# Antibody Fv design against a DUF5783 family protein

The target is a DUF5783 family protein from Halomicroarcula laminariae.

Target sequence: MTDFDPEQFEDKYANYFPQLQKAYQQAFEVMNDRYDSELVHAIDQQILNESEPFYDDDQGFYVELPESPVDRLTAIIVDDEKLSTVLEEYVGQIETELHDIFGVER

Starting heavy (HC) and light (LC) chains, each numbered sequentially: VH: EVQLVESGGGLVQPGGSLRLSCAASGFTYKRDAAHWVRQAPGKGLEWVASILIKEGAAYYADSVKGRFTISADTSKNTAYLQMNSLRAEDTAVYYCARMPLGPSLSNYIKYWGQGTLVTVSS VL: DIQMTQSPSSLSASVGDRVTITCRASQSILDSLAWYQQKPGKAPKLLIYSADNLQSGVPSRFSGSRSGTDFTLTISSLQPEDFATYYCQQNFYLPLTFGEGTKVEIK

In silico complex, binder last:
Amino acid sequence: MTDFDPEQFEDKYANYFPQLQKAYQQAFEVMNDRYDSELVHAIDQQILNESEPFYDDDQGFYVELPESPVDRLTAIIVDDEKLSTVLEEYVGQIETELHDIFGVER
Amino acid sequence: EVQLVESGGGLVQPGGSLRLSCAASGFTYKRDAAHWVRQAPGKGLEWVASILIKEGAAYYADSVKGRFTISADTSKNTAYLQMNSLRAEDTAVYYCARMPLGPSLSNYIKYWGQGTLVTVSS
Amino acid sequence: DIQMTQSPSSLSASVGDRVTITCRASQSILDSLAWYQQKPGKAPKLLIYSADNLQSGVPSRFSGSRSGTDFTLTISSLQPEDFATYYCQQNFYLPLTFGEGTKVEIK
């Protein structure tokens, strides 16, 4: 469990990069066990590669996706509604892992 | 298509200076990092320096701290390595590398330049 | 800094052989390890990312695995174009650190 300082999170890649990587890797493992591996890898490579984790005192940790995230997936053909559902679940898992790793309740 | 082109290598005397440039094209990531990795003749890869381009945070190998400075010019999509007080052991091919900055699994060095040779010799 | 201990430093093999190269991290890096192939006079090429994920366009004869801090690159049936030097590299902490390399030579 990492001591978390919200002020240090403003420079999160300098101060917390290993913890951020751990959160994404743990979320990937959960999603990869639950869904088709080819789909989960494509989401990581084409959508999450430009995602950004944030922290807010009221919301806790949240992940911002790039614009038009569903349209970014070109490596595999999947129904847009299914993709949106899986993506929402994946983002939620990353946010859960961030809260766990940094020891923040929400 | 992403392309990285290094320039600025050459022959220089010990104690001299060189500035390496790494111009990127076709790279559209919101955030990225630039790295310099060198390879002495017949030797393995050695990390030299990294910069988080938007944040400006820079990191250096112990062997080059105080002598080398990494920087970036976002308007030219170019990273630089200023090398001062050069020594014979700095002789190497210097590779520029770029990758998306972020914690996803696939954010590893995917794009390498062709390398530029720096020779430090009397 | 995280030290990456790579072995062997070199090996000789014939076309069709199974080749195994290992890296050990000096502390936990989870799955944050990449494997690169480098041919003489060329820039390194990414083969495997995140310990066991094959980079696009890389032949399926290449595979990676992890057991704790031990990582393995396997070439199931060596081809003539696979004679090269291979490097592991951790991406968990800065500075990025590389293994010393394994030169795979024709027997």

All structures and outcomes here are model predictions, and none comes from an experiment.

## CDR-H3 and its neighbours

Step 1 is HC Y29H, E55Y and P103Y; relative to the running best, here the starting design, predicted binding deteriorates sharply. HC Pro103 sits against target Leu20, Gln21, Tyr24 and Pro53, whereas tyrosine finds no steady partner. HC His29 loses the old tyrosine's contact with target Glu50. HC Tyr55 does settle against target Tyr13, but the binder docks differently.

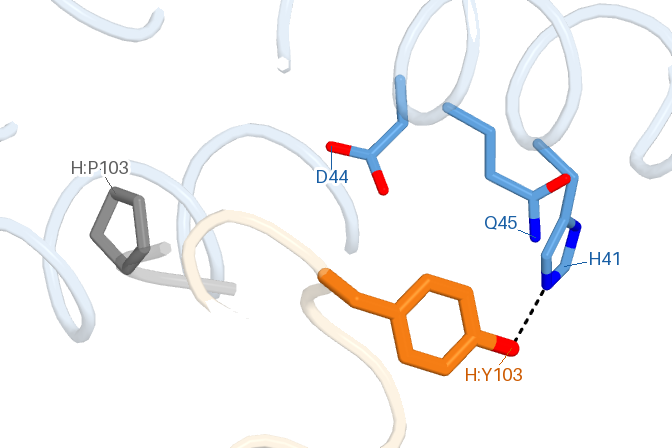
HC P103Y near target His41, Asp44 and Gln45, with the old binder laid onto the new pose (old side chain gray, new orange, target residues blue). The close-ups each come from a single predicted structure, whose polar contacts are dashed; some don't hold up in repeat predictions, and the text doesn't count them.

With HC P103W and LC Y49T applied in step 2, predicted binding is greatly reduced, and no reliable pose emerges. Tryptophan may be hard to fit at the proline's site, and threonine is probably too short to inherit the hydrogen bond from framework LC Tyr49 to target Gln45.

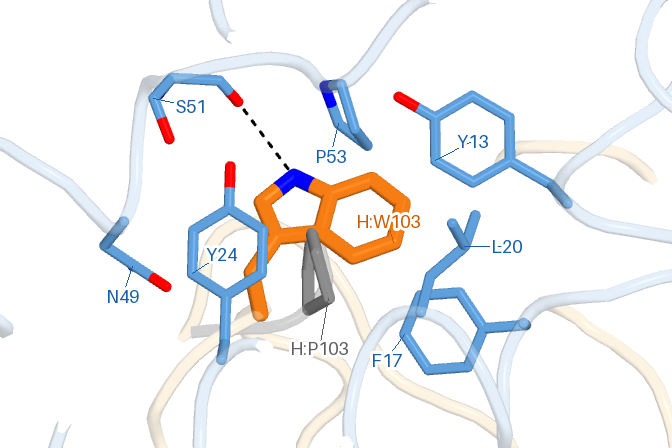
HC P103W with target Tyr13, Phe17, Leu20 and Tyr24.

Modelled binding strength for step 3, HC N107H with LC N91W, is far lower than for the running best. HC His107 gains contact with target Phe17, but LC Trp91 only grazes target Gln21, where asparagine made a hydrogen bond involving the backbone. HC Leu101 also leaves target Tyr13.

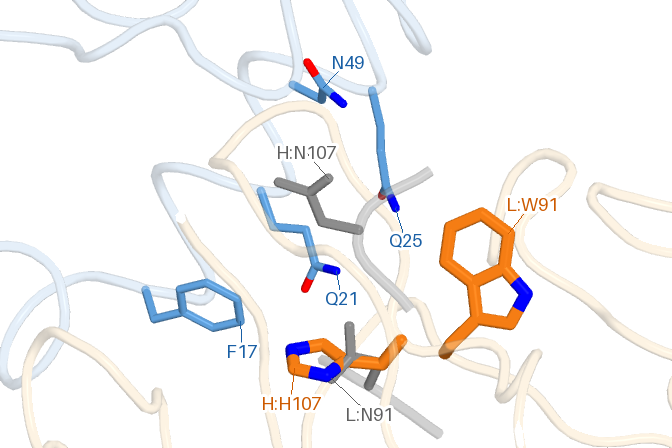
LC N91W and HC N107H with target Phe17, Gln21, Gln25 and Asn49.

Step 4 combines HC G102W, HC P103M and LC F92K; predicted binding deteriorates steeply. The binder cannot be placed with confidence. Two compact CDR-H3 residues become large ones, and a charge replaces the ring resting on target Pro18, so crowding and lost nonpolar contact are both plausible.

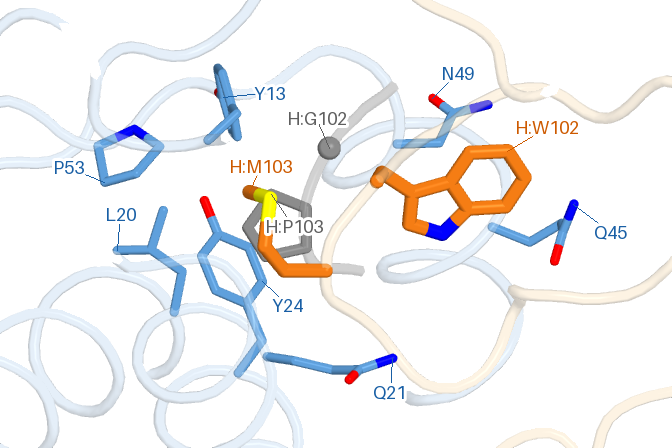
HC P103M and G102W with target Tyr13, Leu20, Tyr24 and Asn49.

With HC P103A, HC S106N and LC S32F in step 5, binding is expected to be much reduced, again without a dependable pose. Beyond removing the proline ring, this replaces two hydrogen-bonding serines: HC Ser106, paired with target Asp44, and LC Ser32, paired with target Gln25. Phenylalanine's side chain cannot fill that role.

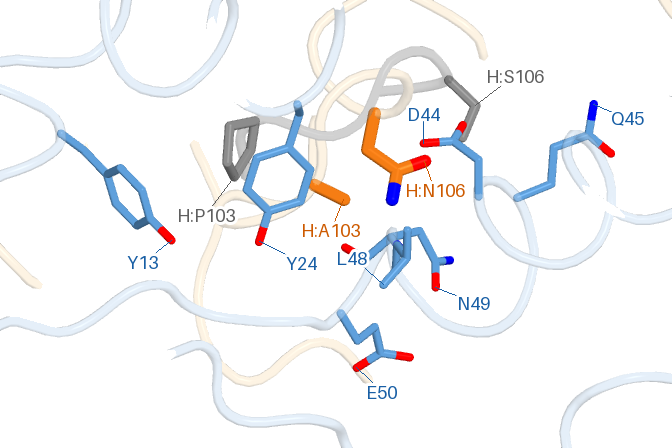
HC P103A and S106N near target Tyr24, Asp44 and Gln45, with the variant laid onto the earlier pose.

Predicted binding strength for step 6, HC G102T with LC L30F, is far higher than for the running best. Glycine only brushed target Tyr13 and Phe17, while HC Thr102 hydrogen-bonds to the backbone of target Asn49. In CDR-L1, LC Phe30 keeps leucine's contact with target Lys22 and extends to Gln25. Either gain could offset the HC contacts lost at target Glu50. Both changes carry forward.

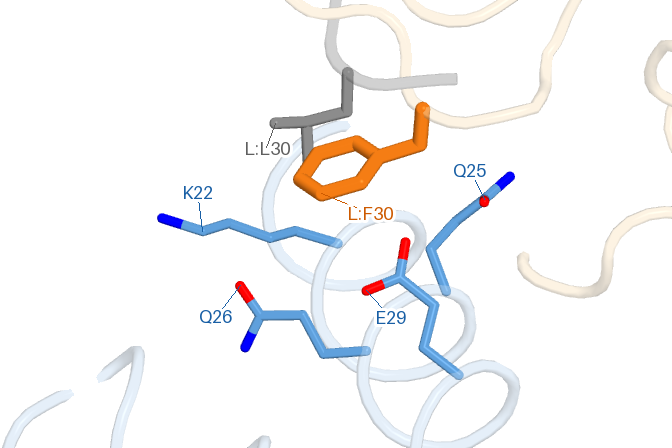
LC L30F with target Lys22, Gln25, Gln26 and Glu29.

## The CDR-H3 tip and nearby heavy-chain loops

Step 7 pairs HC P103W with LC Y49N; against the new running best, computed binding deteriorates badly. Tryptophan keeps the proline's current partners, target Tyr13, Phe17, Leu20 and Tyr24, and adds Lys12 and Pro53. However, the shorter LC Asn49 loses the hydrogen bond to target Gln45, and HC Ser106 loses its bond to target Asp44. Wider contact at one site need not improve the whole interface.

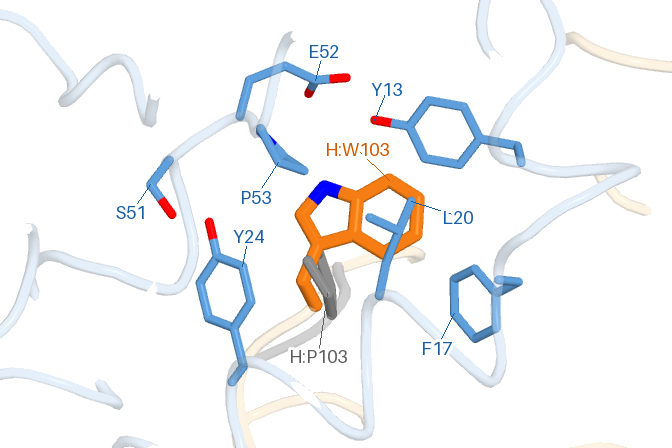
HC P103W with target Tyr13, Phe17, Leu20, Tyr24 and Pro53.

With HC T102M and S104P in step 8, predicted binding is strongly reduced. Methionine gives up the hydrogen bond to target Asn49 and lies among target Tyr13, Phe17, Leu20, Gln21 and Tyr24, largely HC Pro103's territory. HC Pro104 meets target Tyr24, Gln25 and Phe28 instead of Leu48. The pose shifts, suggesting the loop has slipped out of register.

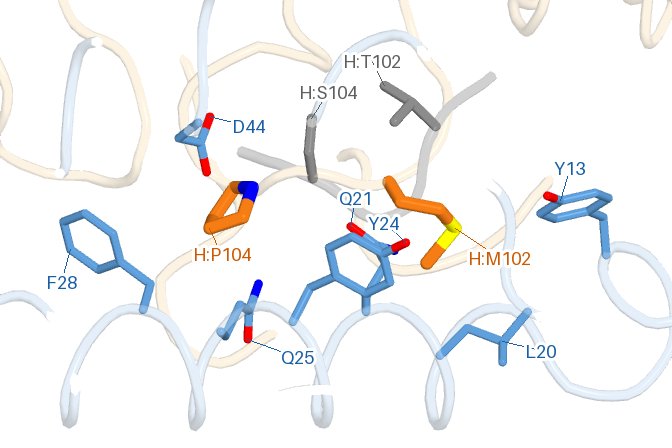
HC T102M and S104P with target Tyr13, Leu20, Tyr24 and Phe28.

Modelled binding strength for step 9, HC L105A with N107G, is far below the running best. HC Leu105 lies against target Gln25, Phe28 and Asp44, with a backbone hydrogen bond to Asp44. Alanine holds none of these, and the binder shifts. Position 107 makes little contact before or after, so the missing leucine is the likelier cause, though glycine could also loosen the loop.

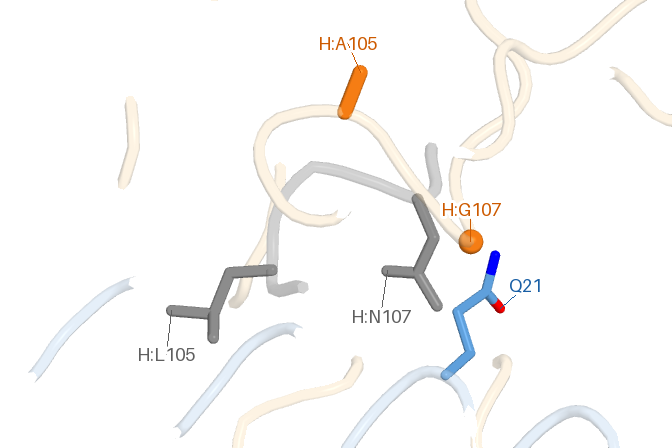
HC L105A and N107G with target Gln21, the old binder laid onto the new pose.

Step 10 brings HC R31I, L52I and T102Q; predicted binding deteriorates by a wide margin. Both isoleucines lie against target Tyr13 and Phe17, but HC Arg31's salt bridge to target Glu52 is gone. HC Gln102 hydrogen-bonds to the backbone of target Leu48 instead of Asn49. These contacts belong to a different pose, so they do not simply add to the old ones.

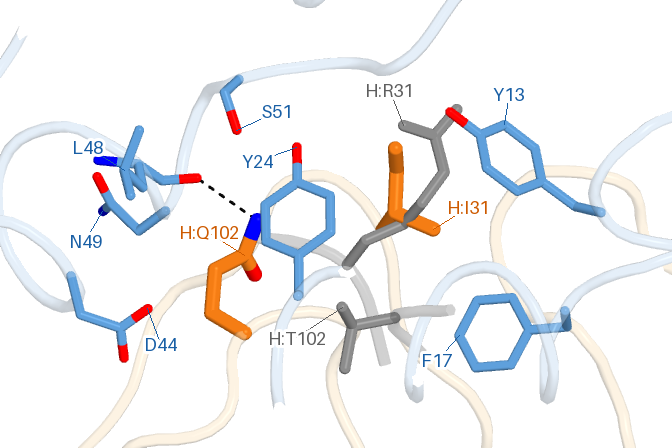
HC T102Q and R31I with target Tyr13, Phe17, Leu48 and Asn49, the old binder laid onto the new pose.

## CDR-L1 and its heavy-chain partners

With HC K30L and LC F30L in step 11, predicted binding is reduced. HC Leu30 makes closer contact with target Glu50 than lysine did, but cannot complement its charge. LC Leu30 only skims target Lys22, where phenylalanine covered both Lys22 and Gln25, and the pose changes. This fits a preference for the ring without isolating it.

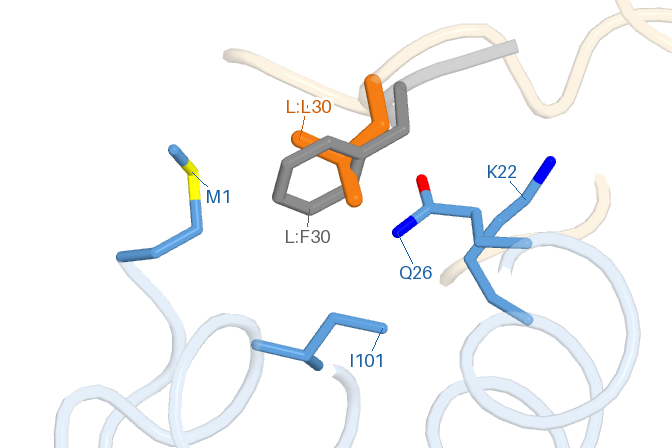
LC F30L with target Met1, Lys22, Gln26 and Ile101, the old binder laid onto the new pose.

Computed binding strength for step 12, HC S104T with LC D31S, is higher than for the running best. Threonine, one methyl larger, keeps target Leu48 and adds Tyr24 and Asp44. LC Ser31 forms a backbone hydrogen bond with target Gln25, which aspartate hardly reached, and LC Ser32 gains a bond to target Gln21. HC Thr102 and Ser106 lose their bonds to target Asn49 and Asp44, yet the pair carries forward.

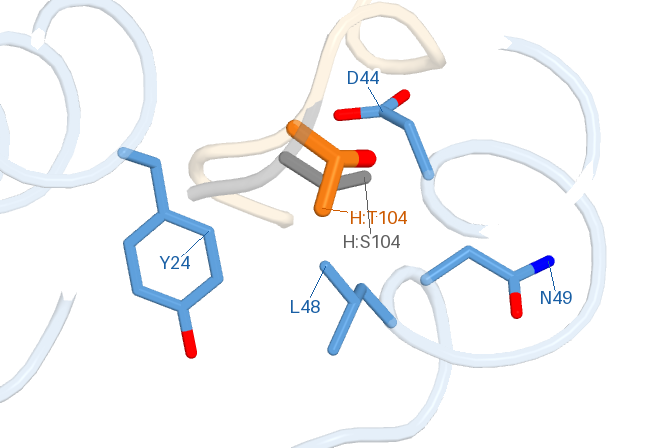
HC S104T with target Tyr24, Asp44, Leu48 and Asn49.

## CDR-H2 and CDR-L3

Step 13 is HC L52F with Y59A; relative to the running best, predicted binding deteriorates. Phenylalanine adds target Tyr13 to leucine's contact with Ala14, while HC Tyr59 had only a glancing touch on target Ala14 to lose. The contacts do not explain the drop.

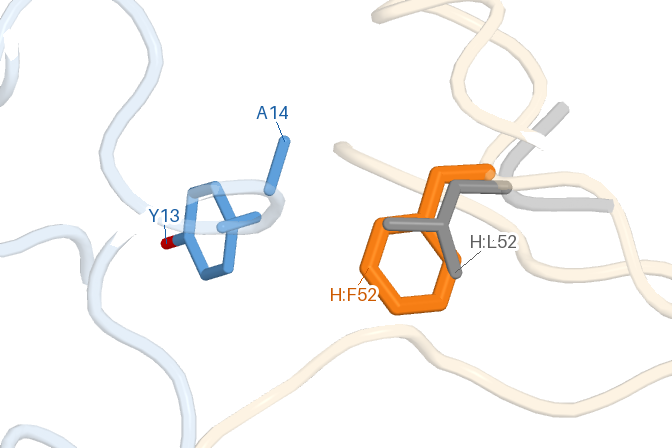
HC L52F with target Tyr13 and Ala14.

With HC L52V and LC F92L in step 14, binding is expected to be greatly reduced. The shorter valine no longer reaches target Ala14. LC Leu92 still rests on target Pro18 and Gln21 but lacks the backbone hydrogen bond to Gln21 seen with phenylalanine. HC Asn107 also loses its bond to that glutamine, so trimming these side chains may loosen their surroundings.

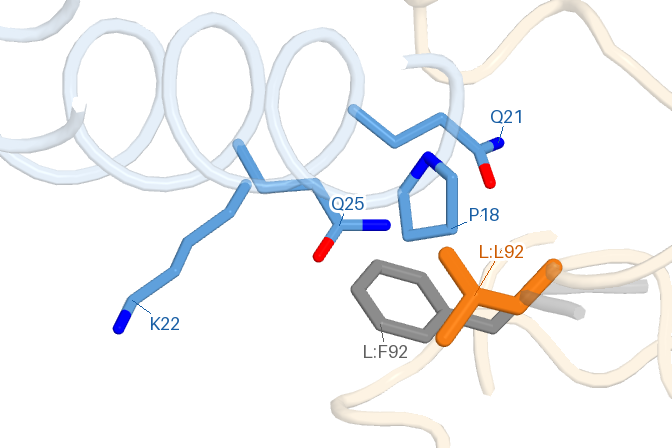
LC F92L with target Pro18, Gln21, Lys22 and Gln25.

## CDR-H3 and the surrounding polar contacts

Predicted binding strength for step 15, HC P103I with L105R, is far lower than for the running best. Isoleucine touches more of the target than proline, adding Tyr13 and Pro53. Arginine stays beside target Phe28 and Asp44, but loses leucine's backbone hydrogen bond and forms no salt bridge. HC Asn107 and LC Ser32 lose their bonds to target Gln21, perhaps because the loop sits differently.

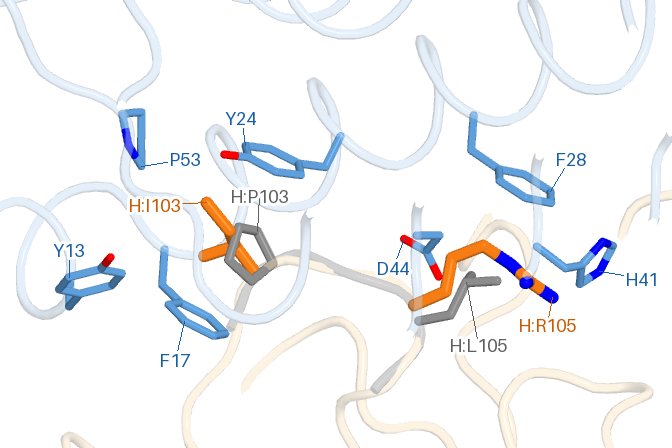
HC P103I and L105R with target Tyr13, Phe17, Tyr24, Phe28 and Asp44.

Step 16 is HC T104S with N107S; modelled binding deteriorates. HC Ser104 keeps target Tyr24 and Leu48 but lets go of Asp44. HC Ser107 lacks asparagine's hydrogen bond to target Gln21, probably because it is too short. Either loss could contribute.

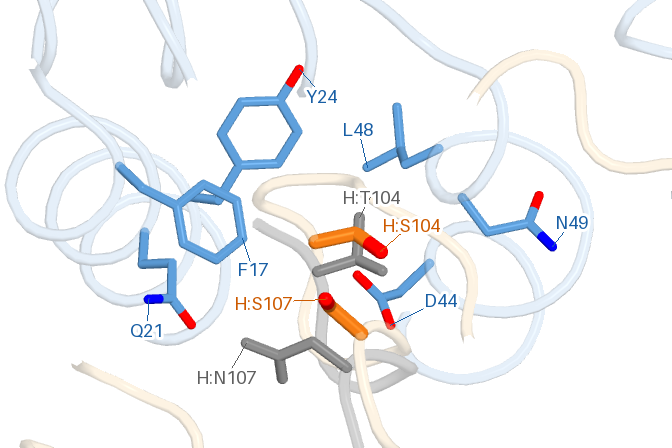
HC T104S and N107S with target Gln21, Tyr24, Asp44 and Leu48.

With HC R31M, HC Y59Q and LC F92D in step 17, predicted binding is heavily reduced. Methionine preserves the contact with target Tyr13 but cannot form arginine's salt bridge to target Glu52. LC Asp92 leaves target Pro18 and Gln21, plausibly because a small charged group is a poor substitute for a ring there. HC Gln59 finds no lasting contact, and the pose shifts.

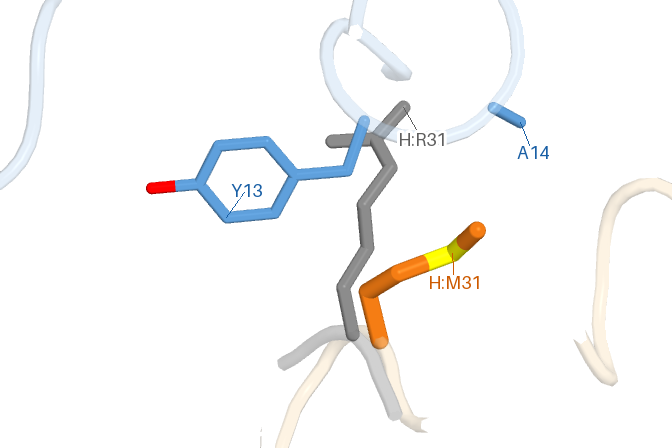
HC R31M with target Tyr13 and Ala14, the old binder laid onto the new pose.

Predicted binding strength for step 18, HC P100R, T104S and S106D, is higher than for the running best. HC Pro100 had no steady partner, whereas arginine lies along target Asn49 and forms a salt bridge with Glu50, despite the nearby like charge of target Arg72. HC Asp106 turns serine's faint contacts into packing against target Gln45 and Asn49, with a hydrogen bond to Asn49. HC Thr102 also regains its bond to that residue's backbone.

HC Ser104 again gives up target Asp44, so this change is evidently tolerated here, which points toward Asn107 as the costlier loss in step 16. All three changes are kept.

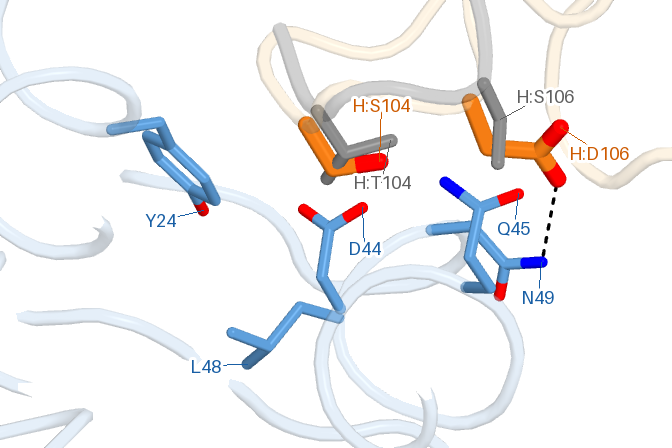
HC T104S and S106D with target Tyr24, Asp44, Gln45, Leu48 and Asn49.

## What the target wants from a binder

The best design overall comes from step 18. It carries HC P100R, G102T and S106D plus LC L30F and D31S, has a confidently modelled interface, and is predicted to bind far better than the start.

Its sequence: VH: EVQLVESGGGLVQPGGSLRLSCAASGFTYKRDAAHWVRQAPGKGLEWVASILIKEGAAYYADSVKGRFTISADTSKNTAYLQMNSLRAEDTAVYYCARMRLTPSLDNYIKYWGQGTLVTVSS VL: DIQMTQSPSSLSASVGDRVTITCRASQSIFSSLAWYQQKPGKAPKLLIYSADNLQSGVPSRFSGSRSGTDFTLTISSLQPEDFATYYCQQNFYLPLTFGEGTKVEIK

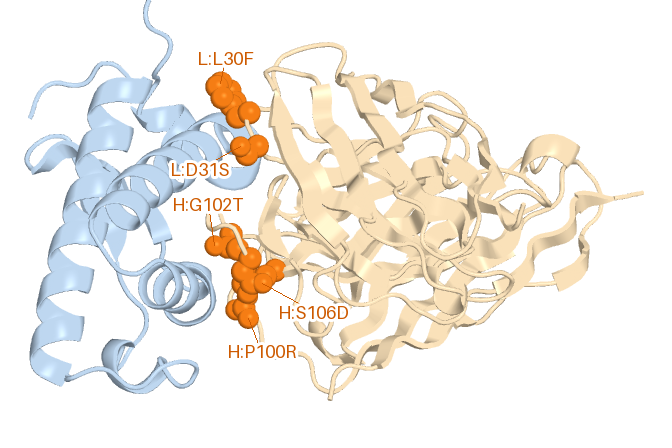
The whole final complex, with the target pale blue, the binder pale orange and side chains that differ from the start as orange spheres.

Changes always came in groups, so each preference is an inference. The predictions favor a CDR-H3 with a compact nonpolar core: HC Leu101 on target Tyr13 and Phe17, HC Pro103 on target Tyr13, Leu20 and Tyr24, serine or threonine at HC 104 by target Leu48, and HC Leu105 on target Phe28 and Asp44. Every variant replacing Pro103 fares much worse, even when it makes more contact.

Around that core, they favor matched polar groups: HC Thr102 and Asp106 for target Asn49, HC Asn107 for target Gln21, and the positive HC Arg100 and Arg31 for target Glu50 and Glu52. HC Leu52 suits the contact with target Ala14.

On the light chain, the favored pattern is aromatic rings at LC 30, 49 and 92, against target Lys22, Gln45 and Pro18 respectively, with LC Ser31, Ser32 and Asn91 hydrogen-bonding to target Gln21 or Gln25.

The predictions argue against long or bulky side chains at HC 102, a small or charged one at HC 105, a charge at LC 92, and trading salt bridges or hydrogen bonds for extra nonpolar contact.